Engineer: The target is dihydroorotase from Flavobacteriaceae, possibly just one domain of it: MKNVILIVVFALFSLNLEAQQQKTGIENDVKVGTMLTINKPSTQEYMHIQFPRRNIIIKRGGIVNMNNISGKEVVVSKIGENRKGVVVVTLKRADGRKFFNSFPIVKANLNDALAAGELVL

The starting nanobody, numbered sequentially, is: QVQLVESGGGLVQAGGSLRLSCAASGRTSGISSVGWFRQAPGKERESVAAINLKTGDTHYADSVKGRFTISRDNSKNTVYLQMNSLKPEDTAVYYCAALDLIREGGTTVKMYWGQGTQVTVSS

Co-folded model of the target and the binder:
Amino acid sequence: MKNVILIVVFALFSLNLEAQQQKTGIENDVKVGTMLTINKPSTQEYMHIQFPRRNIIIKRGGIVNMNNISGKEVVVSKIGENRKGVVVVTLKRADGRKFFNSFPIVKANLNDALAAGELVL
Amino acid sequence: QVQLVESGGGLVQAGGSLRLSCAASGRTSGISSVGWFRQAPGKERESVAAINLKTGDTHYADSVKGRFTISRDNSKNTVYLQMNSLKPEDTAVYYCAALDLIREGGTTVKMYWGQGTQVTVSS
């Protein structure tokens, strides 16, 4: 019975490795309802996620806490384009909370954020 | 569909240079942004550089700024990563990724990855 459990666990681990390798080529779609994860900023600050400025957060009675933003899951609620043809998404937190206890949504330049690794699927 | 092929990796001594290429084929007209990523053994994949093909804006990770340059050749559907002043810490598999915008059936963004090219920097 012990050896059967070890074999099943090894087989499940092997299937996970193959699924990761199948991400080469065509990857996931991003559309309304897609969940993304906020990753680390690509510089000292996020360049492609439009977080409100610190003084605006404070004026709204919010809490400026950038330490906890990396790792948070978000949901795409809207996809649009600006006048330059840049794809802009509206993001809300997947847990239903507000960004900085004060902003229900933020916007992001989706393709740039994905290309820079600031958002991940 | 879009296919991406990286090339230009190899073995180089510290302080040396390499130029990576990301050649795109297929339906490339919808590609809006291209990013270079790298993954070293035992580490998470990390962003290196990115270019917005609509605006020309570029972006670099702090660890490579001033040493790496991303550029494009529109006539060849190719994006380059010029890597100068290479360090052993730059050793990784380098991947390019492209973001394609599809409007039919609602707006969708597809992300495509290449197979990767190995860069090894020896001391």

Analyst: Every structure and outcome here is a computed prediction, not a measurement.

Engineer: The first trial is S33->D + T55->S + L101->K + Y112->N. Binder S33 hydrogen-bonds to target D112 and touches N111; L101 rests on target V87, while T55 and Y112 only graze the target. Does this damage binding?

Analyst: It does; predicted binding suffers badly, and no reliable pose emerges. An aspartate beside target D112 could be repelled, but four simultaneous swaps obscure the cause.

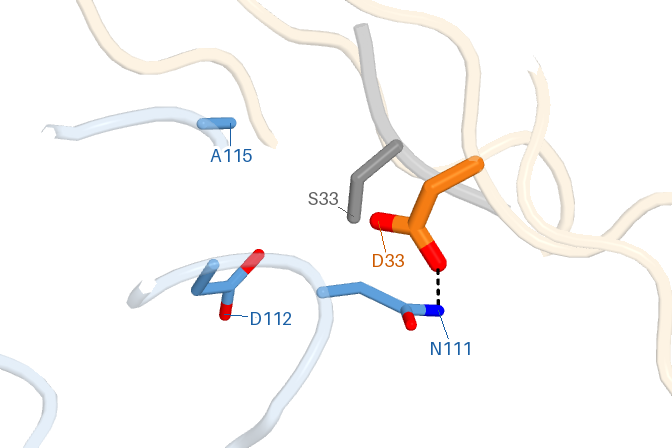
S33->D near target N111, D112 and A115, with the old side chain gray, the new one orange and target residues blue. Only one of the repeated predictions is pictured each time, with dashes for its possible hydrogen bonds; the discussion ignores those that don't recur across predictions.

Engineer: Binder S32 hydrogen-bonds to target N111. Does S32->A increase binding, decrease it or leave it unchanged?

Analyst: Predicted binding decreases, and the placement becomes uncertain. Alanine lacks serine's hydroxyl, so that bond probably matters.

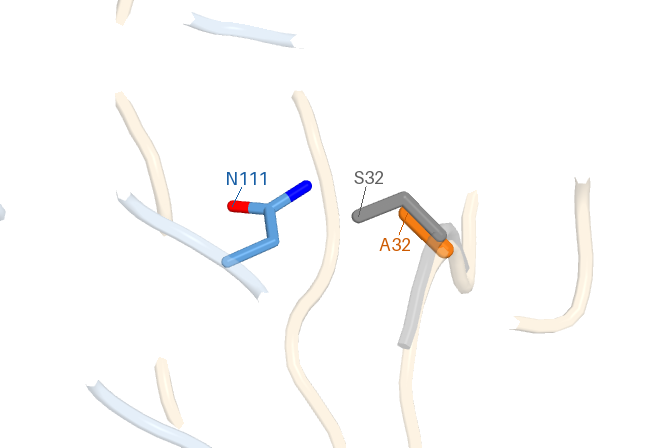
S32->A beside target N111.

Engineer: Binder T108 lies against target D29. Does T108->L cost us anything?

Analyst: Yes, some predicted binding. Leucine still meets D29, but binder V109 loses contact with target N111. The greasier side chain may suit this charged loop poorly.

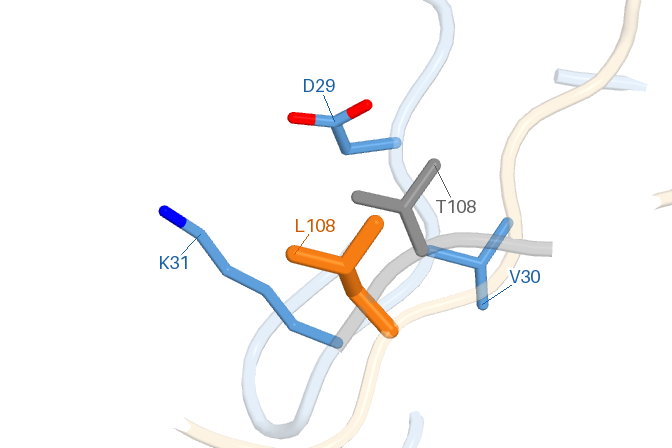
T108->L near target D29, V30 and K31.

Engineer: Is S33->I favourable, replacing the serine that contacts target N111 and D112?

Analyst: No, it is predicted to be strongly unfavourable, with no dependable pose. Isoleucine adds branched bulk and cannot hydrogen-bond to D112 through its side chain, suggesting this spot needs something small and polar.

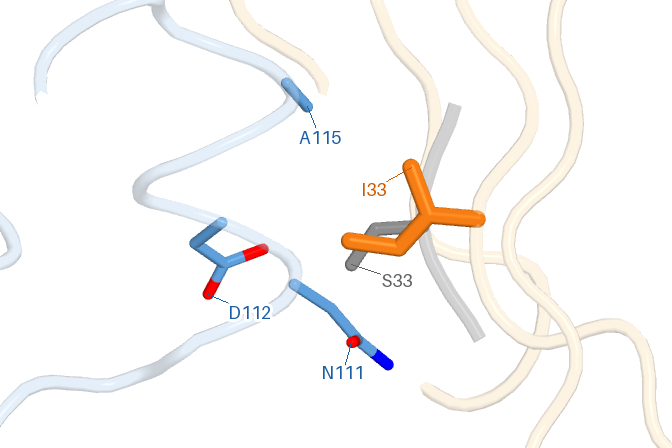
S33->I near target N111, D112 and A115.

Engineer: Does S32->K, replacing the serine bonded to target N111, harm binding?

Analyst: It does; modelled binding falls and the pose is unresolved. Lysine can donate hydrogen bonds, but its long chain probably cannot reproduce serine's short reach.

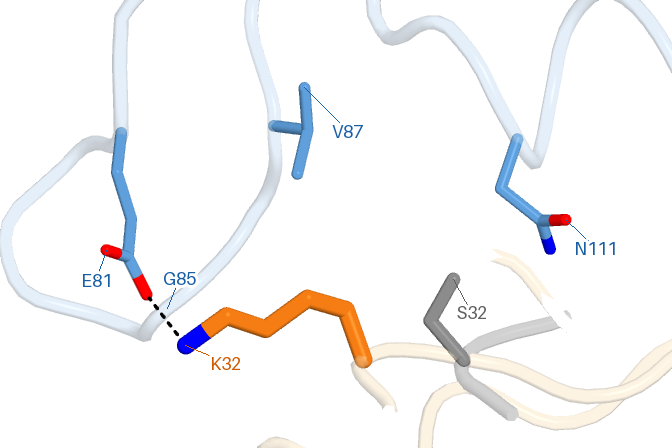
S32->K with target E81, G85, V87 and N111.

Engineer: How would you classify S33->Y + N52->D + L99->P + Y112->R? Binder S33 and N52 bond to target D112, L99 covers target N111, L114 and A115, and Y112 is peripheral.

Analyst: As a large predicted decrease, without a trustworthy pose. Crowding, charge repulsion and a proline-constrained backbone are all plausible, but inseparable here. The starting design remains the incumbent.

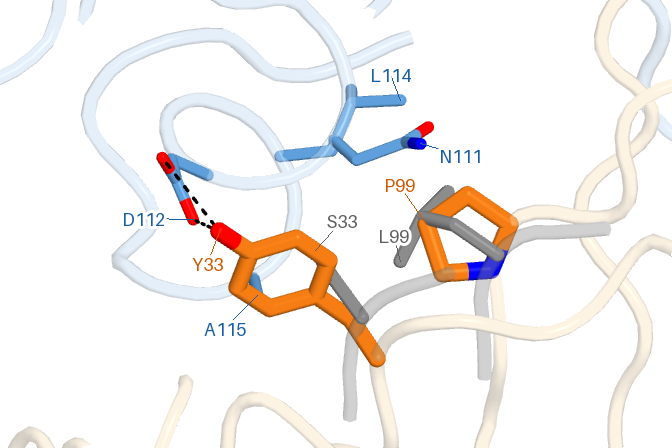
S33->Y and L99->P near target N111, D112, L114 and A115.

Engineer: Is there a cost to T108->Y, at the threonine touching target D29?

Analyst: No, predicted binding gains greatly, making this the incumbent. Tyrosine contacts both target D29 and K31. Elsewhere, binder H59 gains a hydrogen bond to target H48, while K110 packs less against D29. A broad ring with a polar tip may cover this charged loop in a way leucine cannot.

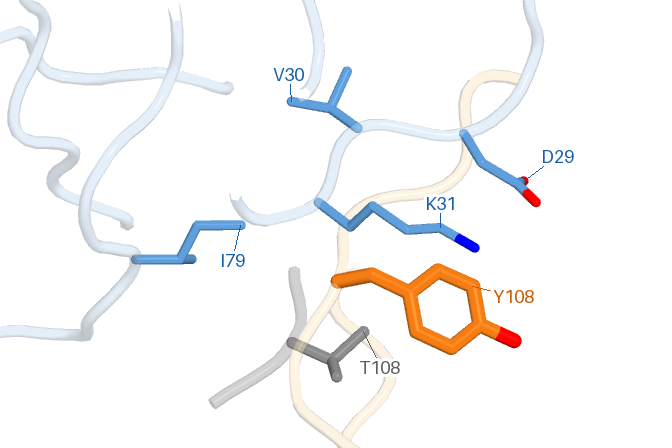
T108->Y near target D29, V30, K31 and I79.

Engineer: Binder V109 pairs backbones with target V30 and nestles against L110 and N111. Is V109->I a favourable swap?

Analyst: No, the prediction is far worse, with no convincing placement. The swap adds only one carbon, so the space may be tight.

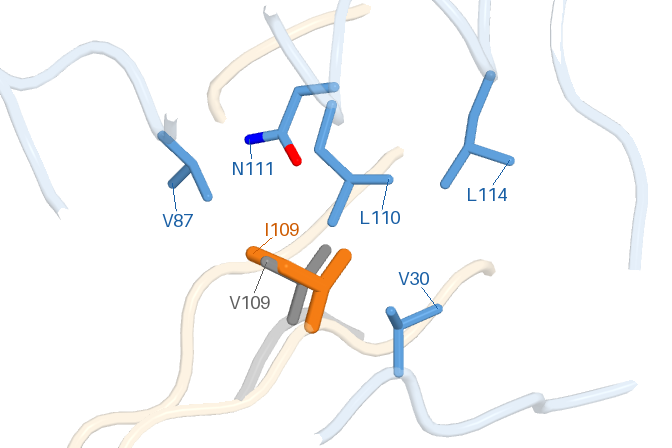
V109->I among target V30, V87, L110, N111 and L114.

Engineer: Binder L99 sits on target N111, L114 and A115. Does L99->F damage binding?

Analyst: It doesn't; predicted binding improves, and we keep it. Phenylalanine retains those contacts, and its backbone now hydrogen-bonds to N111. Binder S47 gains a bond to target A115's backbone, though F37 and A50 lose some packing. The ring probably fills this helical surface better.

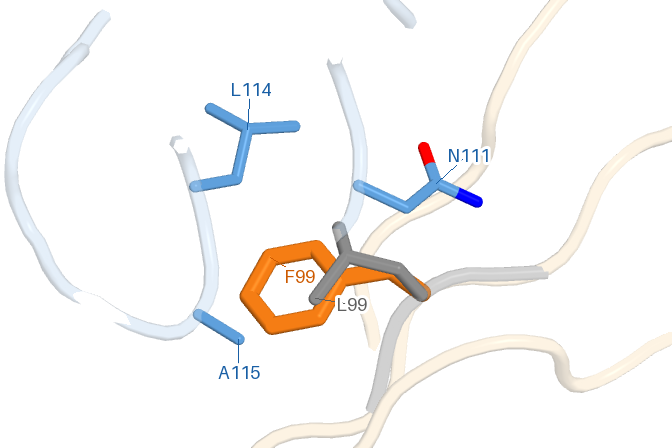
L99->F against target N111, L114 and A115.

Engineer: Which way does I31->T + D100->V + T107->Y + M111->Q move binding? Binder I31 has no lasting contact, D100 brushes target N111, T107 touches I79, and M111 rests on L114 and L121.

Analyst: Upward in the prediction, so all four join the incumbent. Y107 spans target I79 and G80, while T31 and V100 still contact little or nothing. Q111 gives up methionine's packing, and binder S47 loses its bond to target A116. Tyrosine's wider coverage may help, but no swap is isolated.

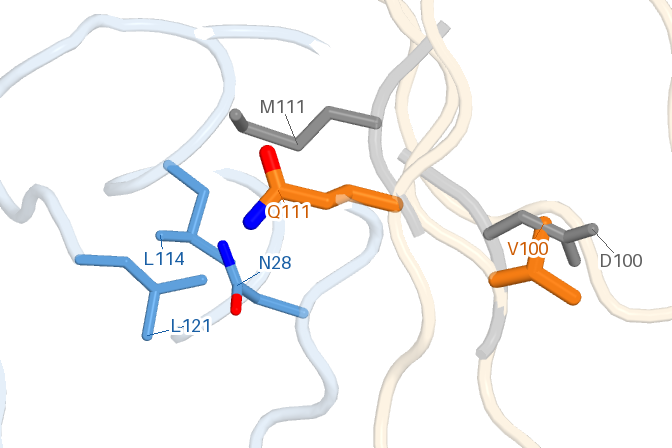
M111->Q and D100->V with target N28, L114 and L121.

Engineer: Do we lose anything with S32->G + F99->L + L101->Y + Y108->F? Binder S32 and F99 bond to target N111, L101 touches E81 and V87, and Y108 covers D29 and K31.

Analyst: Yes, much of the predicted binding, along with a credible pose. This removes two hydroxyls, undoes a helpful swap and enlarges binder position 101; any could contribute.

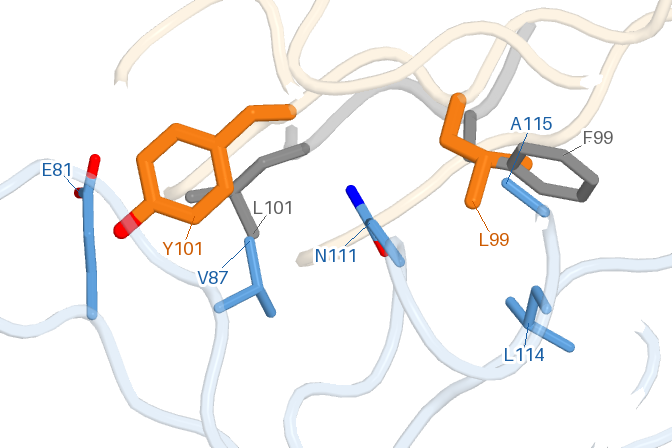
F99->L and L101->Y laid onto the incumbent's pose, near target E81, V87, N111, L114 and A115.

Engineer: Is V34->Y + Y107->L + V109->T + K110->I favourable? Binder V34 grazes target A115, Y107 covers I79 and G80, V109 contacts V30, L110 and N111, and K110 forms a salt bridge with D29.

Analyst: No, it is computed to be very unfavourable. Y34 and L107 make the same contacts as before. T109 gains a hydrogen bond to target N111 but leaves L110, I110 cannot form the salt bridge, and binder F99 loses its backbone bond. Those losses may outweigh the gain.

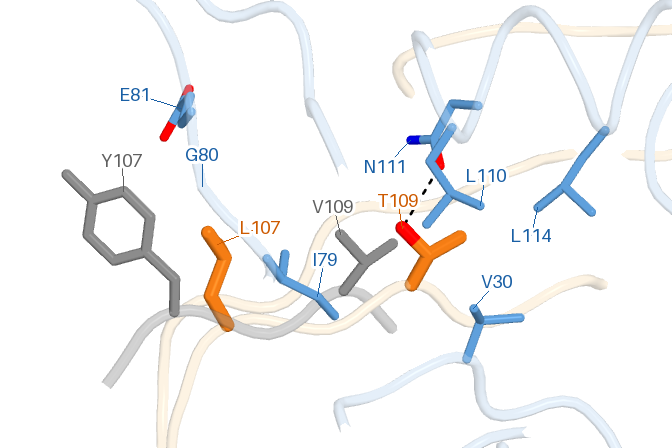
V109->T and Y107->L near target V30, I79, G80, E81, L110, N111 and L114.

Engineer: Does S33->V + Y107->G + V109->I + Q111->R hurt? The first three positions contact target D112, I79 and V30, respectively; binder Q111 skims target E27, N28 and L121.

Analyst: It does; expected binding drops sharply. R111 pairs backbones with target N28, and I109 keeps its pairing while reaching V87. However, V33 loses the D112 hydrogen bond, G107 sheds tyrosine's packing, and binder D62 and F99 lose hydrogen bonds. The blame cannot be assigned to one swap.

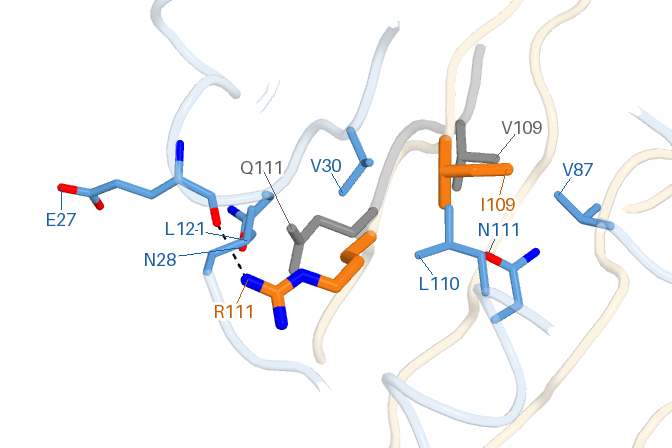
V109->I and Q111->R near target E27, N28, V30, V87, L110, N111 and L121.

Engineer: Binder R103 forms a salt bridge with target E81. How do you classify R103->Q?

Analyst: Predicted binding is about unchanged, and the incumbent stays. Glutamine makes no persistent contact, while binder K110 packs more against target D29. The E81 bridge seems dispensable, perhaps because water competes for it.

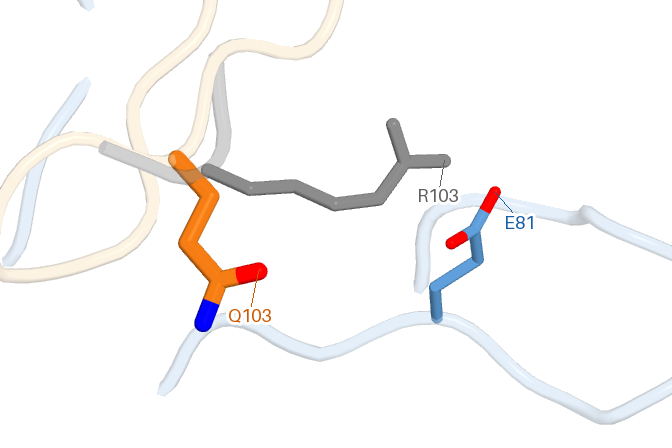
R103->Q beside target E81.

Engineer: Does S33->L + R103->P + Y107->G + V109->I cost anything? These binder positions contact target D112, E81, I79 and V30, respectively.

Analyst: Yes, the predicted loss is large, and the pose shifts. The S33 hydrogen bond, R103 bridge and Y107 packing disappear. Binder F37 and S47 lose contacts with target A115 and A116. Binder H59 now bonds to target D112, but binder D57 also approaches it, probably adding repulsion.

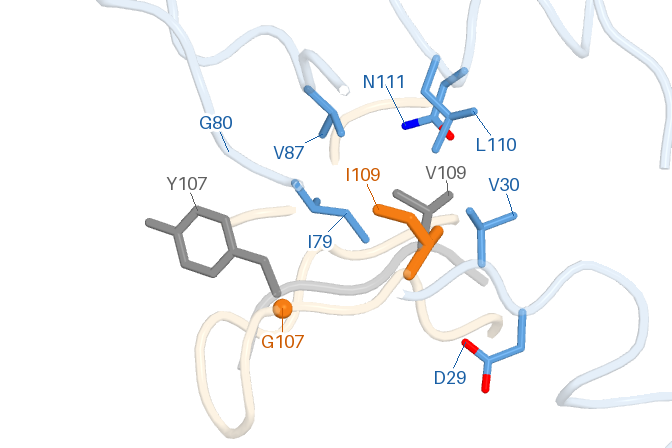
V109->I and Y107->G near target D29, V30, I79, G80, V87, L110 and N111.

Engineer: Binder F99 covers target N111, L114 and A115. Is F99->N favourable?

Analyst: No, it is predicted to be unfavourable. Asparagine keeps the backbone bond to N111 but loses A115, suggesting that nonpolar coverage matters beyond that bond.

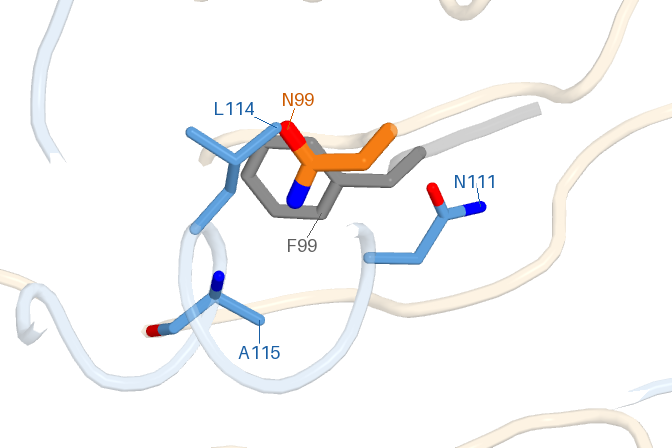
F99->N near target N111, L114 and A115.

Engineer: Does K110->E, at the lysine bridging to target D29, damage binding?

Analyst: It does; modelled binding falls steeply, leaving no reliable pose. Reversing the charge probably turns attraction into repulsion along this acidic loop.

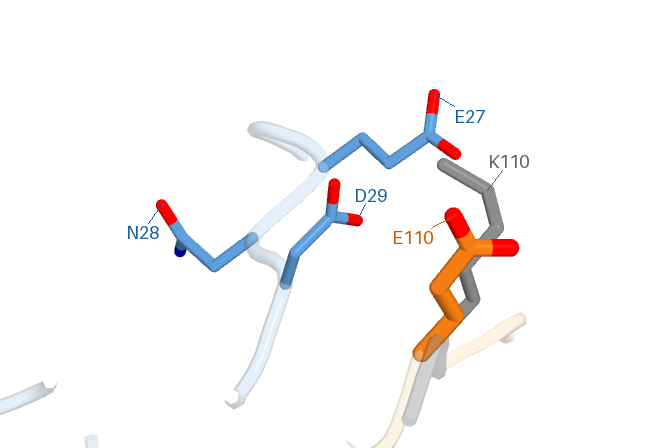
K110->E laid onto the incumbent's pose, near target E27, N28 and D29.

Engineer: Which design comes out best?

Analyst: The one carrying I31->T + L99->F + D100->V + T107->Y + T108->Y + M111->Q. It is predicted to bind far better than the start, with a confidently modelled interface: QVQLVESGGGLVQAGGSLRLSCAASGRTSGTSSVGWFRQAPGKERESVAAINLKTGDTHYADSVKGRFTISRDNSKNTVYLQMNSLKPEDTAVYYCAAFVLIREGGYYVKQYWGQGTQVTVSS

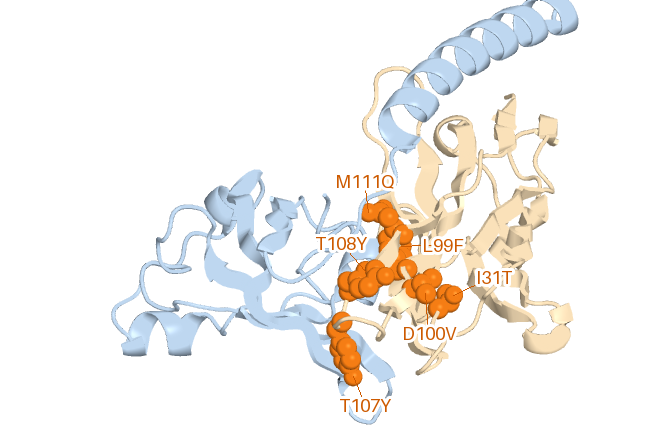
The final complex, with the target pale blue, the binder pale orange and side chains differing from the start as orange spheres.

Engineer: What does this target want from a binder?

Analyst: Along the target helix from L110 to A116, the predictions favor small hydrogen-bonding serines at binder 32 and 33, and phenylalanine at 99. Binder N52 also bonds to this helix and F37, S47 and A50 lie against it, while H59 and D62 engage the target loop from S42 to H48; none of these five-plus supporting contacts is tested alone.

At the target loop from D29 to K31, they favor tyrosine at binder 108, a compact valine pairing backbones at 109, and a positive charge at 110. Tyrosine at binder 107 covers target I79 and G80, though its individual benefit is unproven, and the salt bridge from binder 103 appears optional.

They disfavor losing either serine's hydroxyl, a bulky side chain at 33, a small polar one at 99, leucine at 108, isoleucine at 109, and a negative charge facing target D29.